The chemical problem at this site on Branchiostoma macrophage migration inhibitory factor was how to grip a largely helical surface crowded with charge. Glutamate, aspartate and lysine side chains, all readily solvated by water, lay among only a few nonpolar residues. The binder was a nanobody, and both chains are numbered sequentially, without an antibody scheme. All structures and outcomes were computed, so experiments might show different effects on binding.

Target sequence: MPSFVLKTNLARSAIPKDFVTETSKLIADILGKPEGYVCVCVEAELLMSYGGTDAPCCIVNLLSIGKLGLEENKSHTAAICEHVKKHLNIPGDRLYVNFHDMARQDVGRDGTTFAR

Starting nanobody: QVQLQESGGGLVQAGGSLRLSCAASGSDFRIIAMGWYRQAPGKEREFVAAIGRDGNTSYRDSVKGRFTISRDNAKNTVYLQMNSLKPEDTAVYYCAALIDTPKSIRMYWGQGTQVTVSS

In silico complex, binder last:
């Protein structure tokens, strides 16, 4: 399990066709987890503001069982900000990355939890 | 493609020092950040230290004050100076680099170098 959700006010047409698949590879890379467990979702065309304006912005929620922490999250933020800037042209000061370290008992998949 | 080559591992007594090096080579890439991870037998790979393009550094709490990460941008090389080594620092140390290529941003890993600290 990692789950990556990006919410943005960008038009759907501004999201590159390969953004979801490239994001999946990056998240697997930076967390050191199998890509087969990575799920990526992008919600475009949302009503949003950041700092009182509707200029391009986004909110990223990254959920993971482990591989998050004080120092790790600084590196993850740098990687995610560079990735979003490269592909969506949203600057790092117009986004948040929210990190959620999940307990195994709180993540379900395939009829059970990861707390086996 | 980008390749990472580590060096500098070995056996050292507690209280001693080692300096690890990792050089990135290849074509058509830009380094966003470089760093070190480590993995002890039976444990998960853990973050040790990283240095970004702007020289910003970060360290795992247990190594702060003992380890220093630095880089030589001309050589695309990162160094980890490890002082006051403890037996708990024993692990395979992996170089990692966050690389910007024309298509994508990816993380590349070295093969690892063994560091063994005897008590």

In the starting model, the binder's CDR3 loop formed salt bridges from Asp100, Lys103 and Arg106 to target Lys86, Glu22 and Asp29, respectively, while its Leu98, Ile105 and Met107 supplied packing. CDR1 met target Glu82, and CDR2 and the framework reached the region around target Glu71. Each variant was built on the running best and compared with it.

P102G, in CDR3, came out ahead in the prediction and was carried forward. The proline had only grazed target Lys86, whereas glycine formed a backbone hydrogen bond to it, replacing one from binder Thr101. Binder Ser104 gained a hydrogen bond to target Glu22, although binder Lys64 lost its salt bridge to target Glu71. Removing the rigid ring may have let the loop settle differently.

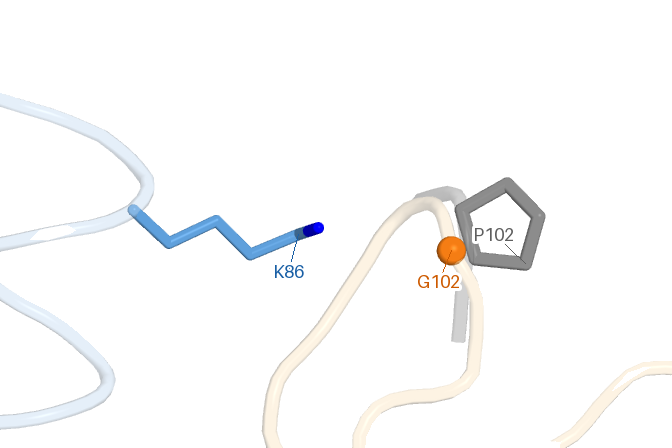
P102G beside target Lys86, with the old side chain gray, the new residue orange and the target blue. The close-ups each come from a single predicted structure, whose polar contacts are dashed; the description keeps to bonds found in a majority of the models.

With R106Y in CDR3, predicted binding was greatly reduced. Arginine had formed a salt bridge with target Asp29, and the tyrosine variant could not be placed reliably. A neutral ring presumably could not replace that charge pairing.

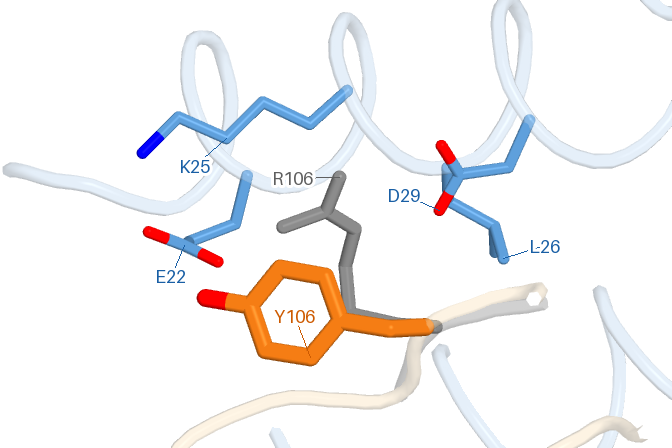
R106Y laid onto the earlier design's pose, near target Lys25, Leu26 and Asp29.

The CDR3 pair K103S and I105L came out behind in the prediction. Position 103 made only marginal contacts with either side chain. Binder Ile105 had rested against target Glu82, His83 and Lys86, and leucine exchanged the last of these for target Leu26. That shift may have been costly, but the two changes were not separated.

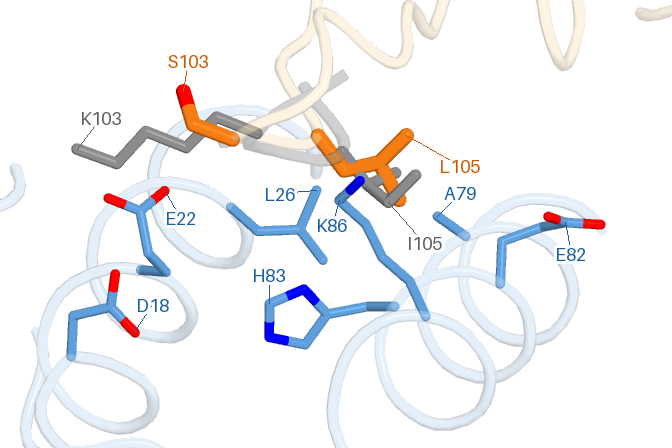
K103S and I105L with target Glu22, Leu26, Glu82, His83 and Lys86.

S104G, also in CDR3, was predicted to be highly damaging. It removed the hydroxyl side chain from a residue that had hydrogen-bonded to target Glu22, and no dependable binding geometry emerged. Another glycine may also have made the loop too flexible.

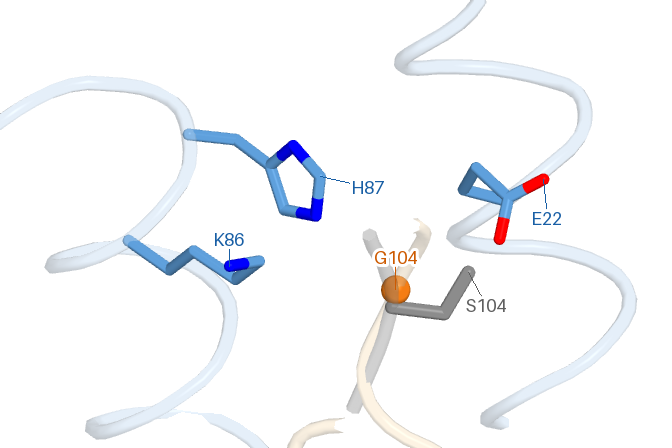
S104G near target Glu22, Lys86 and His87.

Together, I32L in CDR1 and I105V in CDR3 were predicted to destabilize the complex severely. Binder Leu32 still lay against target Glu82, but the shorter Val105 lost that contact, keeping target His83 and Lys86. Thinner packing was a plausible cause, though either change could have contributed.

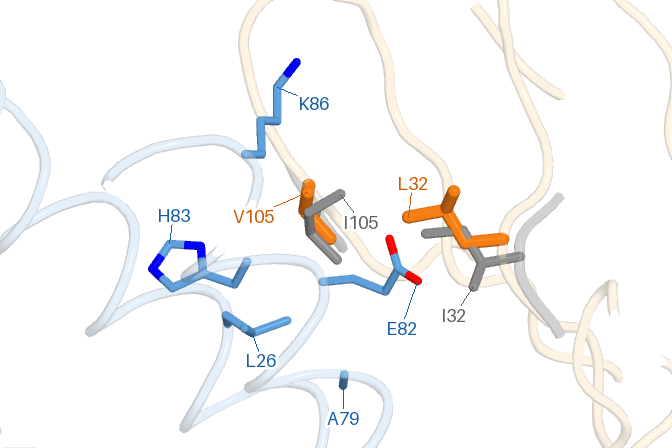
I32L and I105V with target Glu82, His83 and Lys86.

G52F, in CDR2, left predicted binding essentially unchanged and was not retained. Glycine had made no lasting contact, while phenylalanine covered target Lys74, Ser75 and Ala78. Polar contacts to target Glu71 also appeared, but binder Ser104 lost its hydrogen bond, perhaps offsetting the gains.

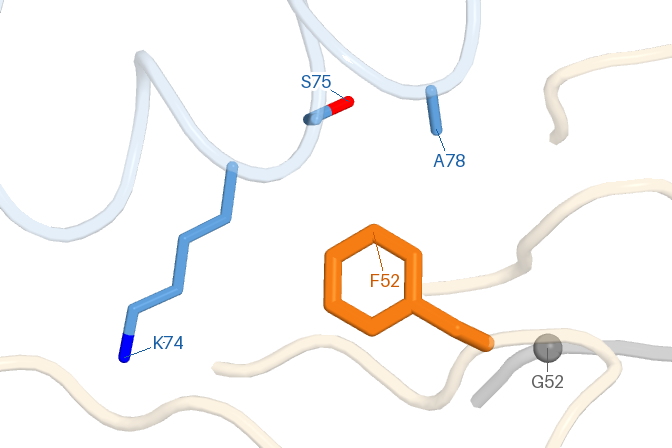
G52F beside target Lys74, Ser75 and Ala78.

The CDR3 change D100N fell far behind in the prediction. Aspartate had paired with target Lys86, and the asparagine variant had no well-defined placement. Since the two side chains are similar in size, the negative charge probably mattered.

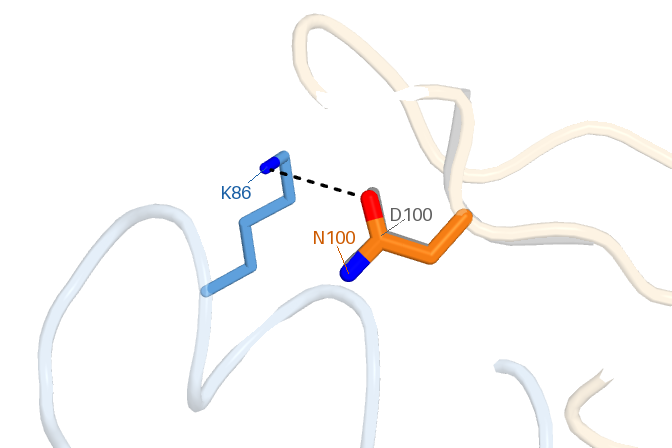
D100N next to target Lys86.

R106K sharply reduced predicted binding. Lysine preserved the positive charge but lost the salt bridge to target Asp29 and held no other persistent contact. Taken with the tyrosine result, this suggested a need for arginine's reach and its forked guanidinium group, which suits a carboxylate.

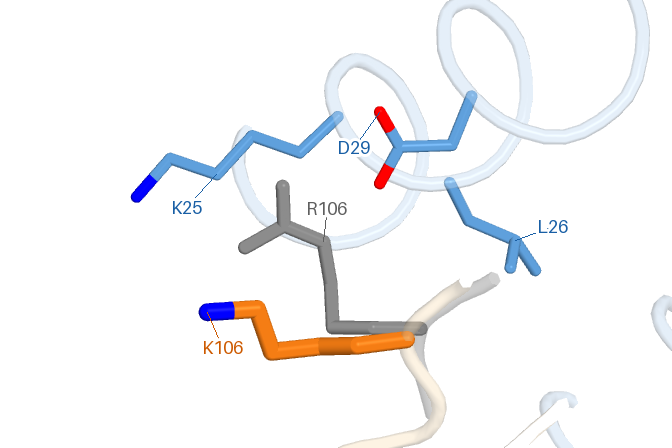
R106K with target Lys25, Leu26 and Asp29.

K103Y was predicted to be damaging. Lysine had merely brushed the target, whereas tyrosine hydrogen-bonded to target Asp18 and lay against both Asp18 and Glu22. These added contacts did not explain the result.

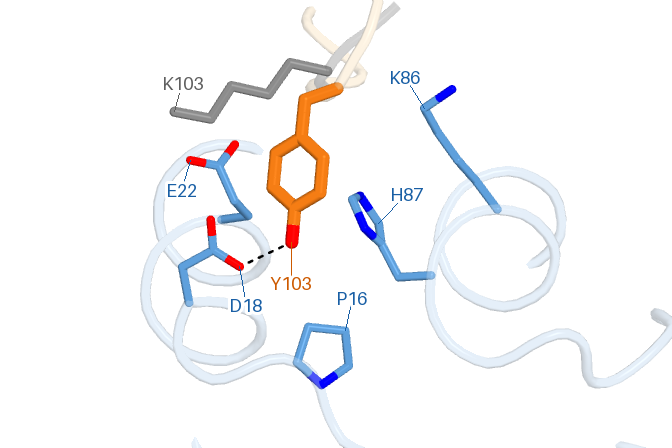
K103Y near target Asp18 and Glu22.

For G102A, predicted binding was reduced. Alanine lost glycine's backbone hydrogen bond to target Lys86, which reverted to binder Thr101, and binder Ser104 lost its bond to target Glu22. The pattern resembled that with proline, suggesting that even a methyl group disturbed this turn.

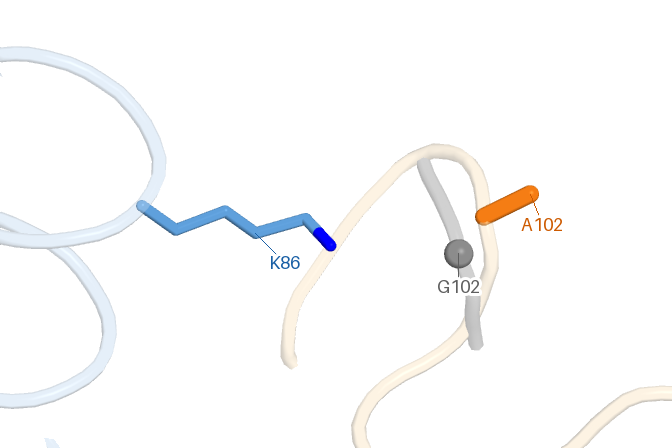
G102A beside target Lys86.

Combining Y59E in CDR2 with S104M was predicted to be very damaging. Position 59 stayed at the fringe of target Glu71, where an added negative charge might be repelled. Methionine replaced serine's hydrogen bond to target Glu22 with packing, and binder Met107 lost its backbone bond to target Asp29. Neither change could be blamed alone.

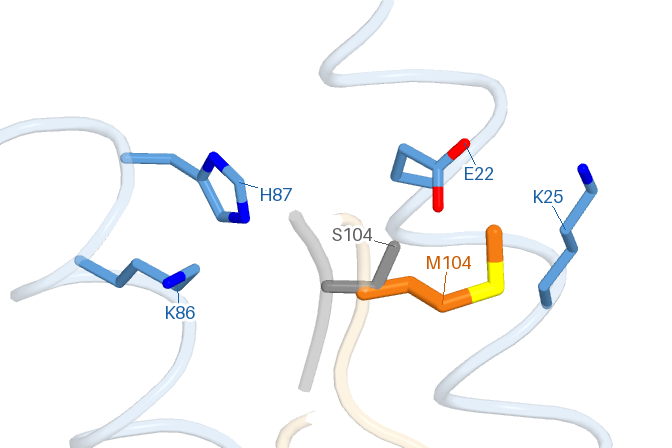
S104M with target Glu22, Lys25, Lys86 and His87.

G102W came out behind in the prediction. The backbone bond to target Lys86 survived, but binder Ile105 no longer rested on target Glu82. Proline, alanine and tryptophan thus all trailed glycine, possibly because the loop fitted best without a side chain here.

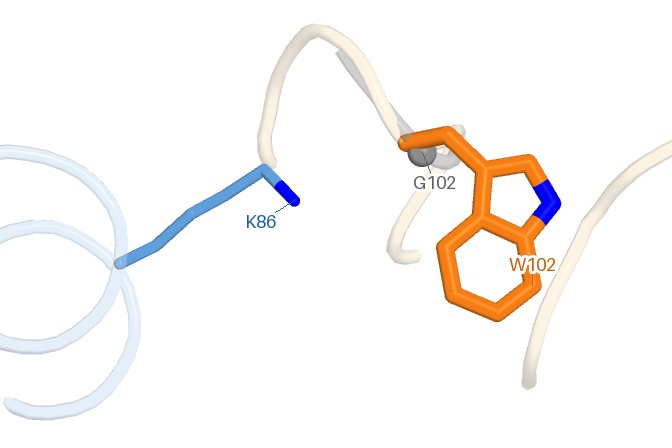
G102W next to target Lys86.

A33Y in CDR1 and R53S in CDR2 were jointly predicted to stabilize the complex, and both entered the running best. Tyrosine reached target Ser75, where alanine had made no regular contact, while serine gave up arginine's salt bridge to target Glu82. New packing may have outweighed that loss, although the changes were not isolated. Binder Ser104 also lost its bond to target Glu22, which therefore seemed dispensable.

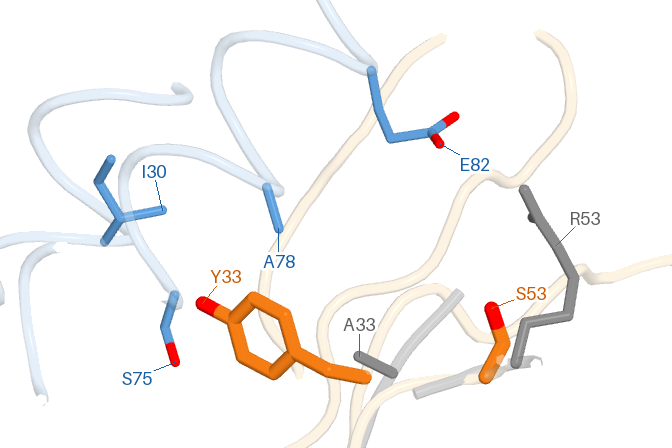
A33Y and R53S with target Ile30, Ser75, Ala78 and Glu82.

I32N greatly reduced predicted binding. Isoleucine had leaned on target Glu82, and the asparagine variant could not be positioned with confidence. A polar amide was probably a poor substitute for hydrocarbon against the glutamate's methylene groups.

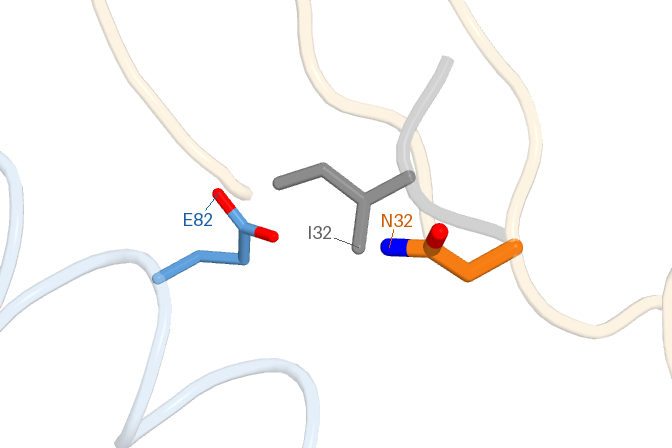
I32N beside target Glu82.

S104K was predicted to destabilize the complex strongly. Both side chains only skimmed target Glu22 and Lys86, but binder Arg106 switched from target Asp29 to Glu22, approaching the like charge of target Lys25. Binder Met107 also lost its backbone bond to target Asp29. Serine may have supported the loop's shape in a way that neither glycine nor longer residues could.

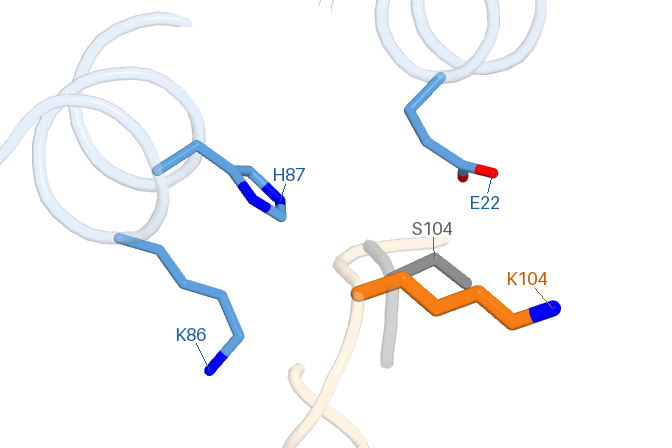
S104K near target Glu22, Lys86 and His87.

In CDR3, L98V came out behind in the prediction. Valine kept leucine's contact with target Ala79, but binder Arg106 lost its packing against target Asp29. The shorter side chain may have altered how the loop was seated.

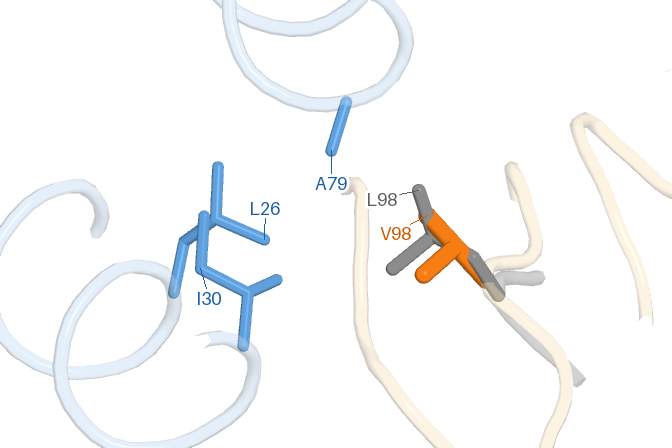
L98V with target Leu26, Ile30 and Ala79.

Y33N was predicted to be severely damaging. Tyrosine's packing against target Ser75 gave way to a glancing contact with target Ala78. This single change supported a role for the large ring in bridging the gap to the helix.

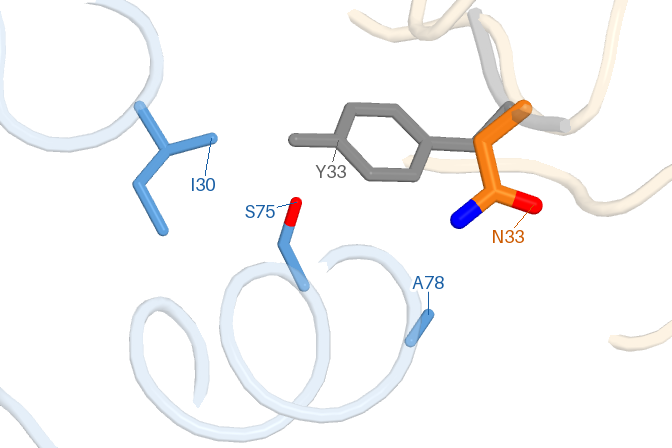
Y33N near target Ile30, Ser75 and Ala78.

A50L, in CDR2, improved predicted binding and was kept. Both alanine and leucine made only slight contact with target Ser75, so the contacts left the gain unexplained.

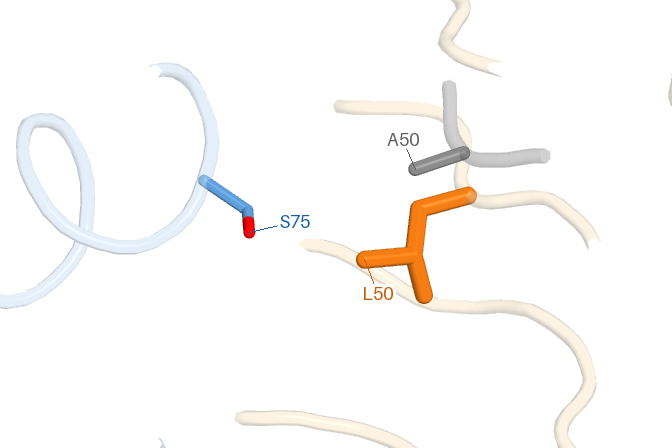
A50L beside target Ser75.

G52F, applied to this running best, was predicted to be advantageous and was adopted. Where glycine had lacked a stable contact, the ring again lay across target Lys74, Ser75 and Ala78, and binder Ser58 traded packing for a hydrogen bond to target Glu71. Because the same change had earlier made little difference, its value probably depended on one or more of A33Y, R53S and A50L.

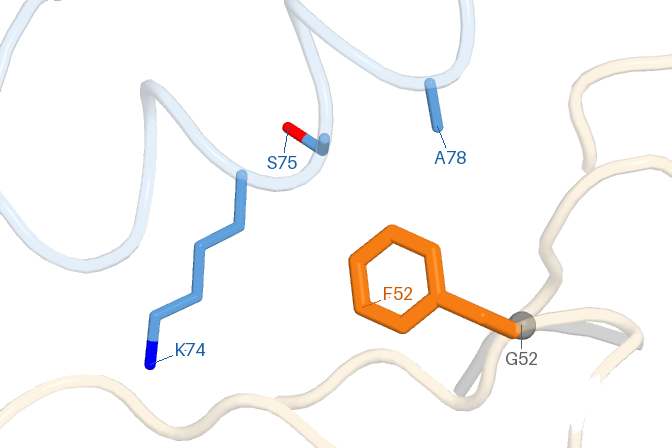
G52F with target Lys74, Ser75 and Ala78.

The best design overall carried A33Y, A50L, G52F, R53S and P102G. It came out far ahead of the start in the prediction, with a confidently modelled interface.

Final nanobody: QVQLQESGGGLVQAGGSLRLSCAASGSDFRIIYMGWYRQAPGKEREFVALIFSDGNTSYRDSVKGRFTISRDNAKNTVYLQMNSLKPEDTAVYYCAALIDTGKSIRMYWGQGTQVTVSS

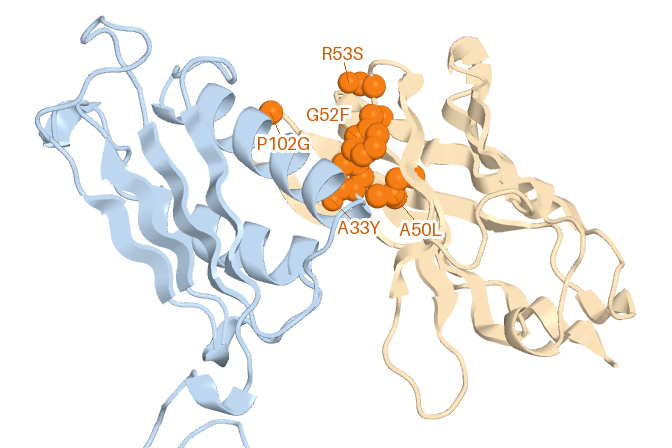
The final complex, with the target pale blue, the binder pale orange and side chains that differ from the start as orange spheres.

The predictions favored a binder that combined specific charge pairs with close packing on the helices. Binder Asp100 suited target Lys86, and binder Arg106 suited target Asp29, aided by the backbone of binder Met107. Nonpolar contact came from binder Ile32 on target Glu82, Leu98 on target Ala79 and Ile105 across target Glu82, His83 and Lys86. Around target Ser75, the preferred binder residues were aromatic Tyr33 and Phe52, together with Leu50. Salt bridges from binder Arg30, Glu44 and Lys64 to target Glu82, Lys67 and Glu71 were also present, but those binder positions were never varied.

Within CDR3, the predictions favored glycine at 102 and serine at 104. They disfavored neutralizing either CDR3 charge pair, substituting lysine for Arg106, shortening the packing side chains, or placing asparagine at 32 or 33. Extra contacts alone, as with K103Y, did not ensure better predicted binding.